The target is a putative quinol monooxygenase from Exiguobacterium: MKMYALIGKLVTRSGNRDKLVSILSEAAKEVGGIAGCEAYRVHVSLDEPDTVFVYEVWKSEETHQASLTIPEVKAYIDQARPILENVERIATLELRS

The starting binder is an antibody Fv: VH: DVQLQESGPSLVKPSQTLSLTCSVTGDVKTYYRWSWIRKFPGNRLEYMGYVNLKGNTGYNPSLKSRISITRDTSKNQYYLDLNSVTTEDTATYYCANLSVGYWGQGTLVTVSA VL: DIVLTQSPATLSVTPGNSVSLSCRASQSVEFNLHWYQQKSHESPRLLIKFADVLMSGIPSRFSGSGSGTDFTLSINSVETEDFGMYFCQQSYSDNYTFGGGTKLEIK

Backbone model:
Amino acid sequence: MKMYALIGKLVTRSGNRDKLVSILSEAAKEVGGIAGCEAYRVHVSLDEPDTVFVYEVWKSEETHQASLTIPEVKAYIDQARPILENVERIATLELRS
Amino acid sequence: DVQLQESGPSLVKPSQTLSLTCSVTGDVKTYYRWSWIRKFPGNRLEYMGYVNLKGNTGYNPSLKSRISITRDTSKNQYYLDLNSVTTEDTATYYCANLSVGYWGQGTLVTVSA
Amino acid sequence: DIVLTQSPATLSVTPGNSVSLSCRASQSVEFNLHWYQQKSHESPRLLIKFADVLMSGIPSRFSGSGSGTDFTLSINSVETEDFGMYFCQQSYSDNYTFGGGTKLEIK
């Protein structure tokens, strides 16, 4: 079965990295319990200030798309939006092992 | 528009089971987690636990031996059962979705002989 | 359990003046600290999430600050509808806890 993975890059307004980590870590507890989510990992960049990476693995692209309609997920996104400068999906991936 | 309404008996005798229903109306089928919270006389709030869309639960350790939270997704109803109640369980009980900030109106349950 | 200690227990204020309410956690909760208002005979109303994120529909006179163990809710130019109880709540641990509350009353 081919799993769908993605890497997101989130750049915060200056000084807001750890607040974003707090929001995303709470959201990860909710998303990690959603059917079809196999991994949700929040990382701070060691190279770039105010930068967070999220690695996600889903059973399929469809399960990932369905998660975006979950109101709690939308609420966490809305709570993060004021502290974000940029959000970019930097890779979409097929898990092979 | 999501609305929450708690229902059940307002008076329960000691040693019995307190059973409450949370009815959720509106566009609610995709909401993931529903919680129960209670407020004691004197304004102390206590988180009791949750049930999520997968049926998983998490309970306050102080209640874990007595509490059960369940759901019927076809009816959009969530249930609280608290066994072996005492007068210390007298409180106003709320159902809520804490991620989005929706709370029911609350229902006062008095435990009295 | 993470204990949240709110101070003062009661705060008397004349409308138009500004106030600050304190919440102190027994251990770091990072930014996972949220503020509620509860008026008599009403449900709690979520004001602020994650220390300082103002919820939609909440007046801009409310603001929050802090991280770790020390948090503040500020109300700039208190209005008569602001009187009531204020609670902090942490979601850092899976066993959520609430503070004991601050009663905001007219002076």

The site spans two helical stretches of the target, roughly D18 to V31 and T69 to P82, plus loop residues G33 and I34. It mixes charged side chains (K19, E26, K29, E30, E72) with largely nonpolar ones (I23, P71, Y76).

Binder residues are marked HC (heavy chain) or LC (light chain) and numbered sequentially along each chain; unmarked residues belong to the target. All structures and outcomes here are predicted rather than measured, and real binding may differ.

## Mutant 1

Q: What does LC N32G do to the starting design?

A: Predicted binding is about the same. Glycine gives up hydrogen bonds to S22 and E26, suggesting that they are dispensable here. The start remains the running best.

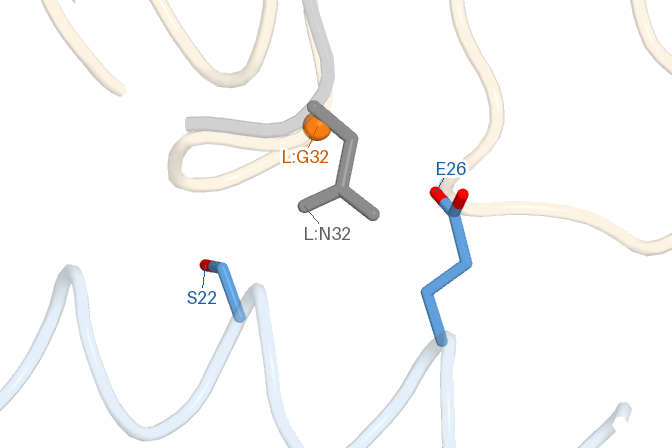
LC N32G near S22 and E26, with the old side chain gray, the new one orange and target residues blue. Here and below, any dashes link polar atoms that lie close in one sampled model; the text goes by what most predictions agree on, which may be fewer bonds.

## Mutant 2

Q: How do HC T30N and LC V53I fare?

A: They come out ahead in the prediction and enter the running best. The larger LC I53 keeps Q79 and also reaches K19, while HC position 30 only grazes T69 through E72 either way. The added packing may explain the gain, but neither edit is tested alone.

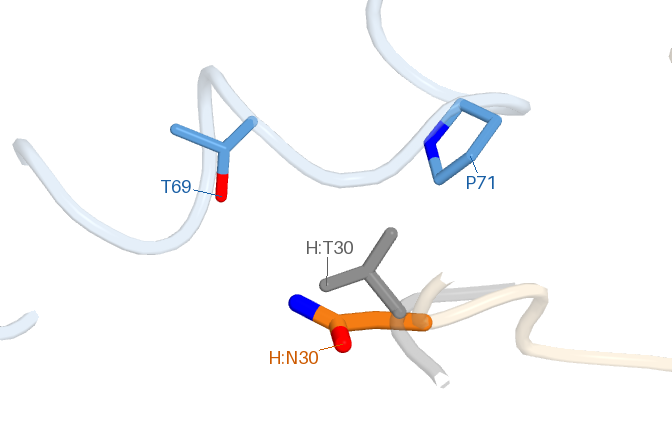
HC T30N beside target T69 and P71.

## Mutant 3

Q: What about HC Y31N, HC S99W, LC F50L and LC Y92H?

A: Predicted binding is far weaker, so none is kept. The tryptophan spreads onto E26 and E30, but HC N31 leaves P71 and E72, LC L50 loses E26 and Y76, and LC H92 drops a backbone hydrogen bond to K29. Lost aromatic packing may outweigh the new contacts.

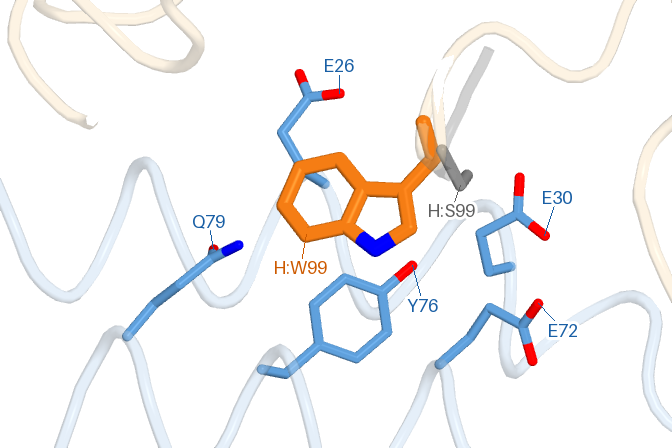
HC S99W among target E26, E30, E72, Y76 and Q79, with the old binder laid onto the new pose.

## Mutant 4

Q: What follows from LC K49L and LC Y96K?

A: Expected affinity hardly moves, and the running best stands. LC position 49 loses its salt bridge to E26, while LC position 96 trades a hydrogen bond and packing with E30 for a salt bridge. The effects may cancel, or both may be small.

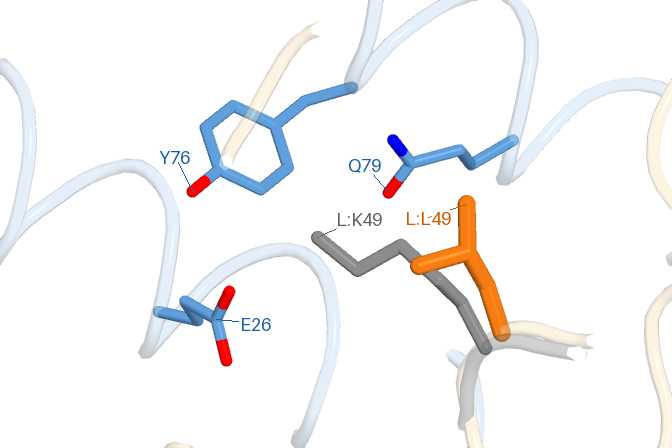
LC K49L near target E26, Y76 and Q79.

## Mutant 5

Q: What happens with LC D94G alone?

A: It falls far behind in the prediction and is dropped, though the complex cannot be modelled reliably. LC D94 only brushes K29 in the running best, so contacts don't explain this. Glycine might make the loop too flexible.

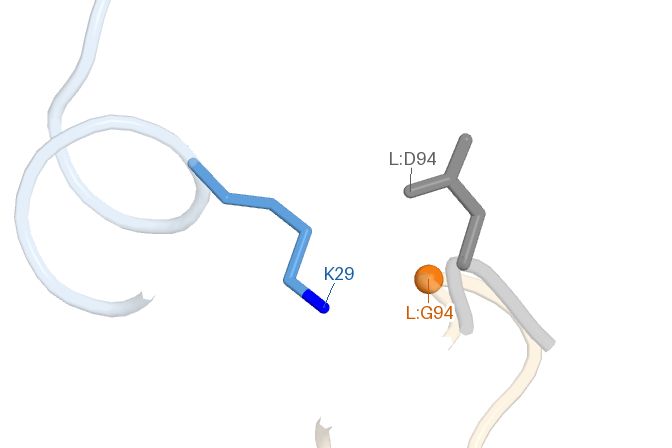
LC D94G near target K29, with the mutant laid onto the earlier design's pose.

## Mutant 6

Q: How does the site take two tyrosines, LC F50Y and LC D52Y?

A: The pair is predicted to destabilize the complex and is set aside. LC Y50 gains a hydrogen bond to E26 but loses packing against S22 and Y76. LC Y52 still touches K19 but, being neutral, forfeits the salt bridge. Either loss could matter.

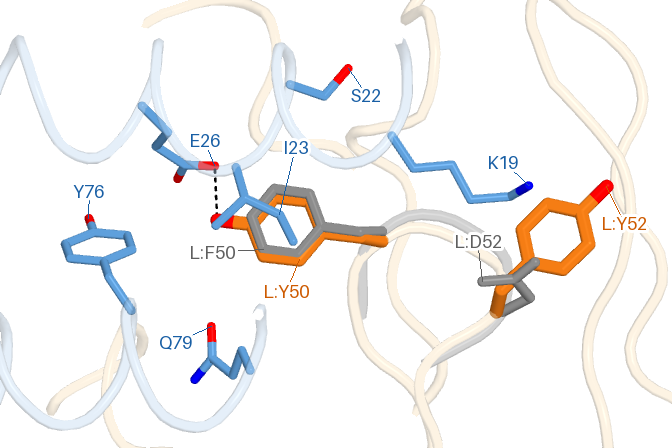
LC F50Y and LC D52Y with target K19, S22, I23, E26, Y76 and Q79.

## Mutant 7

Q: What do HC N30W, HC Y31D, LC F50Y and LC I53T do together?

A: They are expected to reduce affinity sharply, leaving the running best in place. HC W30 settles against A66 and I70, and LC T53 swaps packing for a hydrogen bond to K19. LC Y50 again misses Y76, while HC D31 abandons P71 and brings a probably unwelcome negative charge near E72.

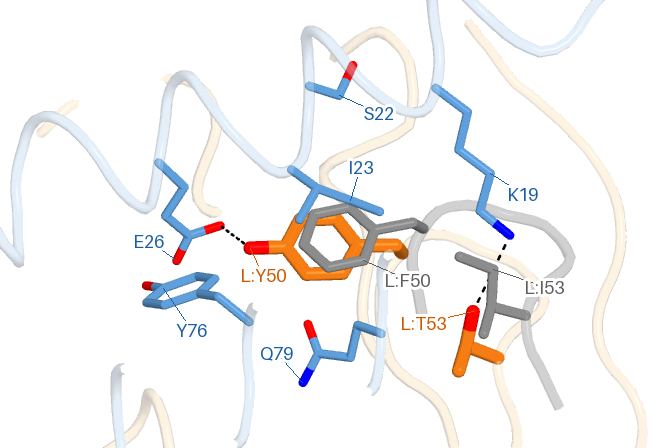
LC F50Y and LC I53T with target K19, S22, I23, E26, Y76 and Q79.

## Mutant 8

Q: What is the effect of HC S99L?

A: It is predicted to stabilize the complex, giving a new running best. Leucine sacrifices hydrogen bonds to Y76 and Q79 but rests against E30 as well as E72 and Y76. Despite the nearby charges, this spot apparently rewards nonpolar contact, plausibly with the tyrosine ring and the glutamates' carbon chains.

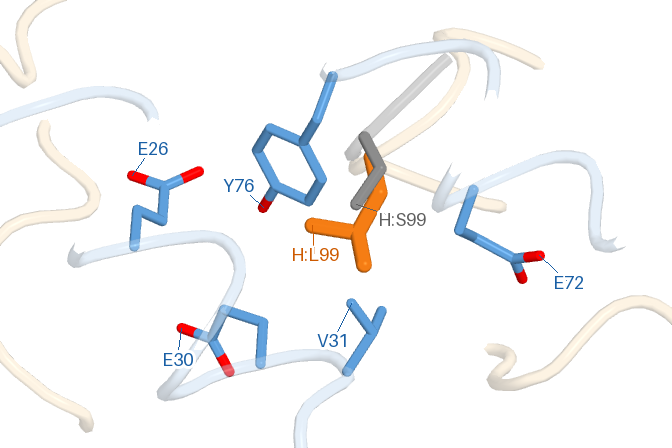
HC S99L among target E26, E30, V31, E72 and Y76.

## Mutant 9

Q: Where do HC K54N, HC L99I, LC E30R and LC N95S lead?

A: Predicted binding is stronger, and all four carry forward. HC I99 holds E72 and Y76, lets go of E30 and recovers the backbone hydrogen bond to Q79, while HC R33 engages E30 more closely. HC N54 preserves a hydrogen bond to the G33 backbone, LC R30 loses one to S22, and LC position 95 still makes no lasting contact. No single edit can take the credit.

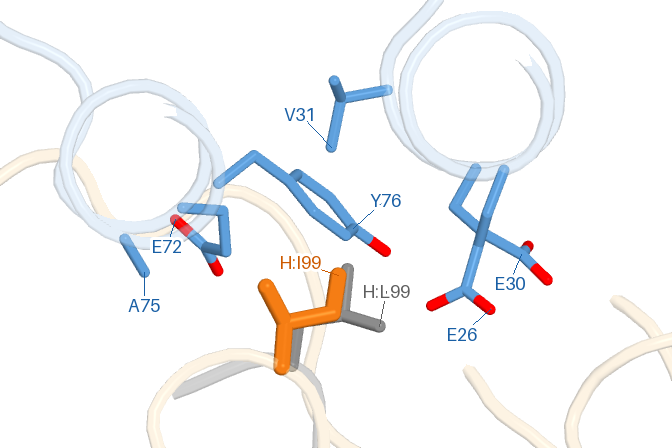
HC L99I among target E26, E30, V31, E72, A75 and Y76.

## Mutant 10

Q: What does removing a hydroxyl with HC Y31F do?

A: The prediction is essentially level, so tyrosine stays. Both rings lie against P71 and E72, suggesting that the hydroxyl adds little.

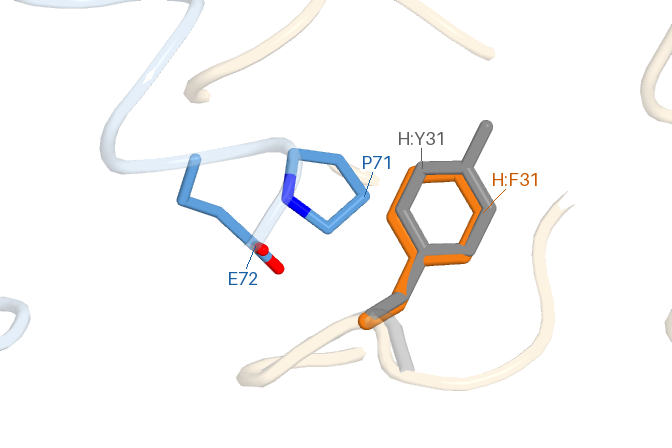
HC Y31F beside target P71 and E72.

## Mutant 11

Q: How about HC Y31R, LC R30Q, LC S93A and LC Y96R?

A: This mutant comes out behind in the prediction and is discarded. LC R96 forms a salt bridge with E30, but HC R31 scarcely reaches P71 and E72, and LC D94 now sits near the like-charged E30. The other two edits affect marginal contacts. Losing the ring is a plausible cause.

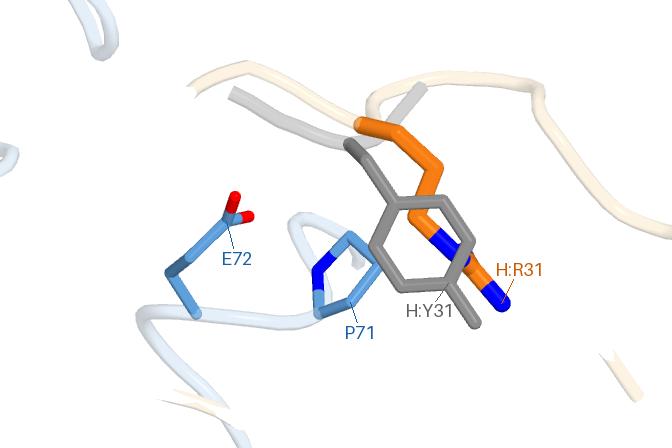
HC Y31R beside target P71 and E72.

## Mutant 12

Q: What comes of HC Y32N with HC I99S?

A: The pair is expected to reduce affinity and is not kept. HC N32 retains I34 but loses V31 and G33. Both new residues hydrogen-bond to E30, while HC R33 loses its salt bridge there. Small polar groups seem a poor exchange for the larger side chains.

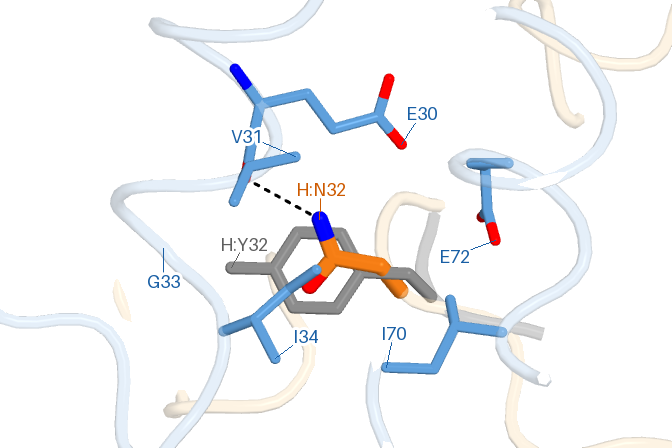
HC Y32N among target E30, V31, G33, I34, I70 and E72.

## Mutant 13

Q: What happens when HC R33I removes a charge?

A: Predicted binding holds steady, and the running best keeps arginine. Isoleucine loses every contact with E30, including the salt bridge, but keeps the backbone hydrogen bond to E72 and adds packing there. The salt bridge appears replaceable.

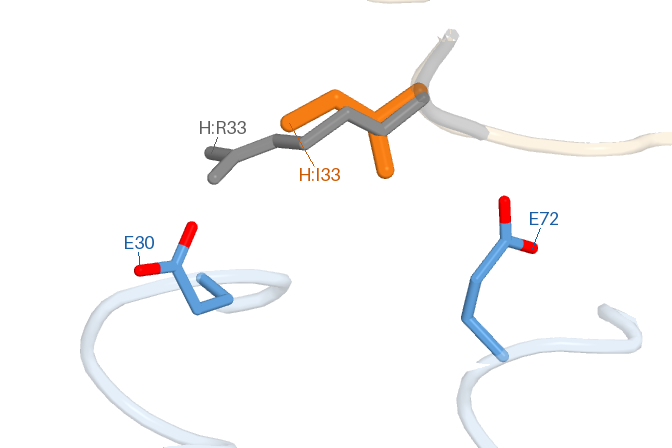
HC R33I near target E30 and E72.

## Mutant 14

Q: How do HC I99E, LC R30L, LC F31H and LC F50Y fare?

A: They are predicted to destabilize the complex severely, and all are dropped. HC E99 puts a negative charge beside E30, likely causing repulsion, and LC Y50 once more loses Y76. LC H31 still lies against D18 and K19, and LC L30 remains peripheral.

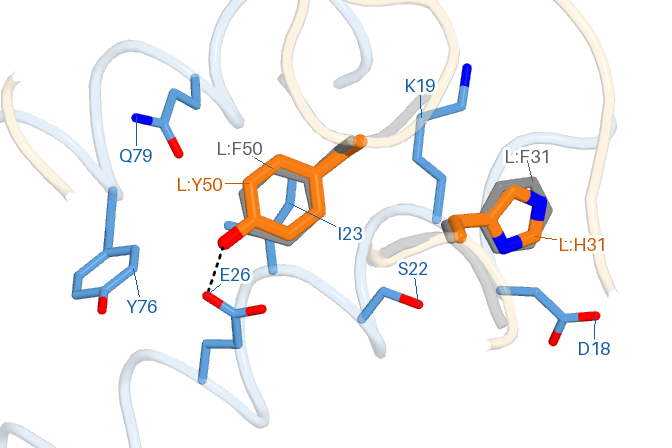
LC F50Y and LC F31H with target D18, K19, S22, I23, E26, Y76 and Q79.

## Mutant 15

Q: What do HC Y32F and LC D94W change?

A: Expected affinity is similar, so neither is adopted. HC F32 covers V31, G33 and I34 without tyrosine's hydrogen bond to G33. LC W94 loses the salt bridge to K29, suggesting that glycine's earlier result there reflects something other than lost charge.

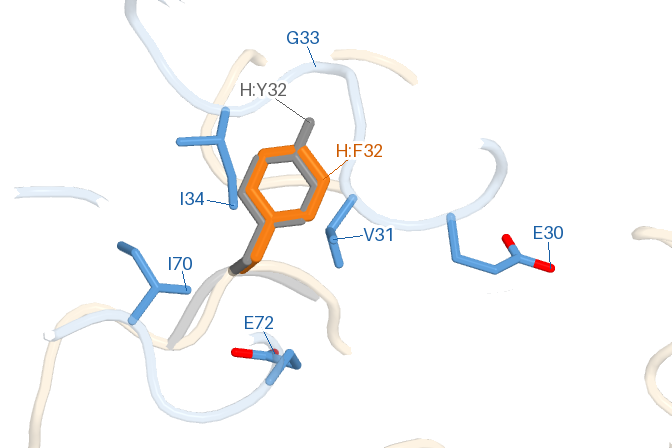
HC Y32F among target E30, V31, G33, I34, I70 and E72.

## Mutant 16

Q: What results from HC I99G with LC N32L?

A: Predicted binding is weaker, and the running best is unchanged. Glycine has no side chain to press against E72 and Y76, while LC L32 replaces a hydrogen bond to E26 with packing against S22 and E26. The missing isoleucine is a likely cause, though the edits are not separated.

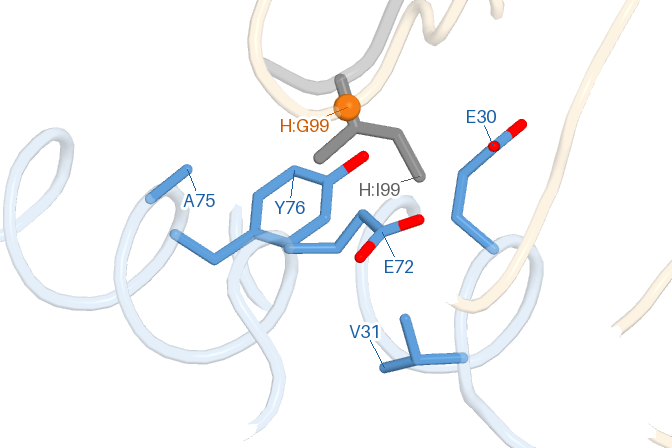
HC I99G among target E30, V31, E72, A75 and Y76.

## The overall best

Mutant 9 comes out far ahead of the start in the prediction, with a confidently modelled interface. It carries HC T30N, HC K54N, HC S99I, LC E30R, LC V53I and LC N95S.

Its sequence is: VH: DVQLQESGPSLVKPSQTLSLTCSVTGDVKNYYRWSWIRKFPGNRLEYMGYVNLNGNTGYNPSLKSRISITRDTSKNQYYLDLNSVTTEDTATYYCANLIVGYWGQGTLVTVSA VL: DIVLTQSPATLSVTPGNSVSLSCRASQSVRFNLHWYQQKSHESPRLLIKFADILMSGIPSRFSGSGSGTDFTLSINSVETEDFGMYFCQQSYSDSYTFGGGTKLEIK

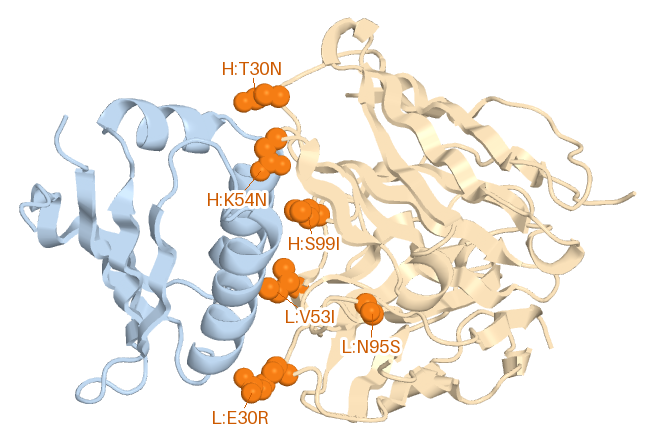
The final complex, with the target pale blue, the binder pale orange and side chains that differ from the start as orange spheres.

## What this target wants

The predictions favor a medium-sized, branched nonpolar side chain at HC position 99, against E72 and Y76. Leucine there is the only edit to improve the prediction alone, and isoleucine appears in the best design. Mutants introducing glycine, serine, glutamate or tryptophan there fall behind, always alongside other edits.

They also favor aromatic rings at HC position 31, over P71 and E72, and HC position 32, over V31, G33 and I34; tyrosine or phenylalanine seems to serve. At LC position 50, phenylalanine reaches I23, E26 and Y76. Every replacement loses Y76 and belongs to a losing mutant, though none is tested alone. LC D52 and LC I53, both on K19, look worth keeping.

Several polar contacts, including those of the LC N32 and HC R33 side chains, appear negotiable. The predictions argue for avoiding glycine at LC position 94, acidic side chains facing E30 or E72, and trades of close nonpolar packing for extra hydrogen bonds.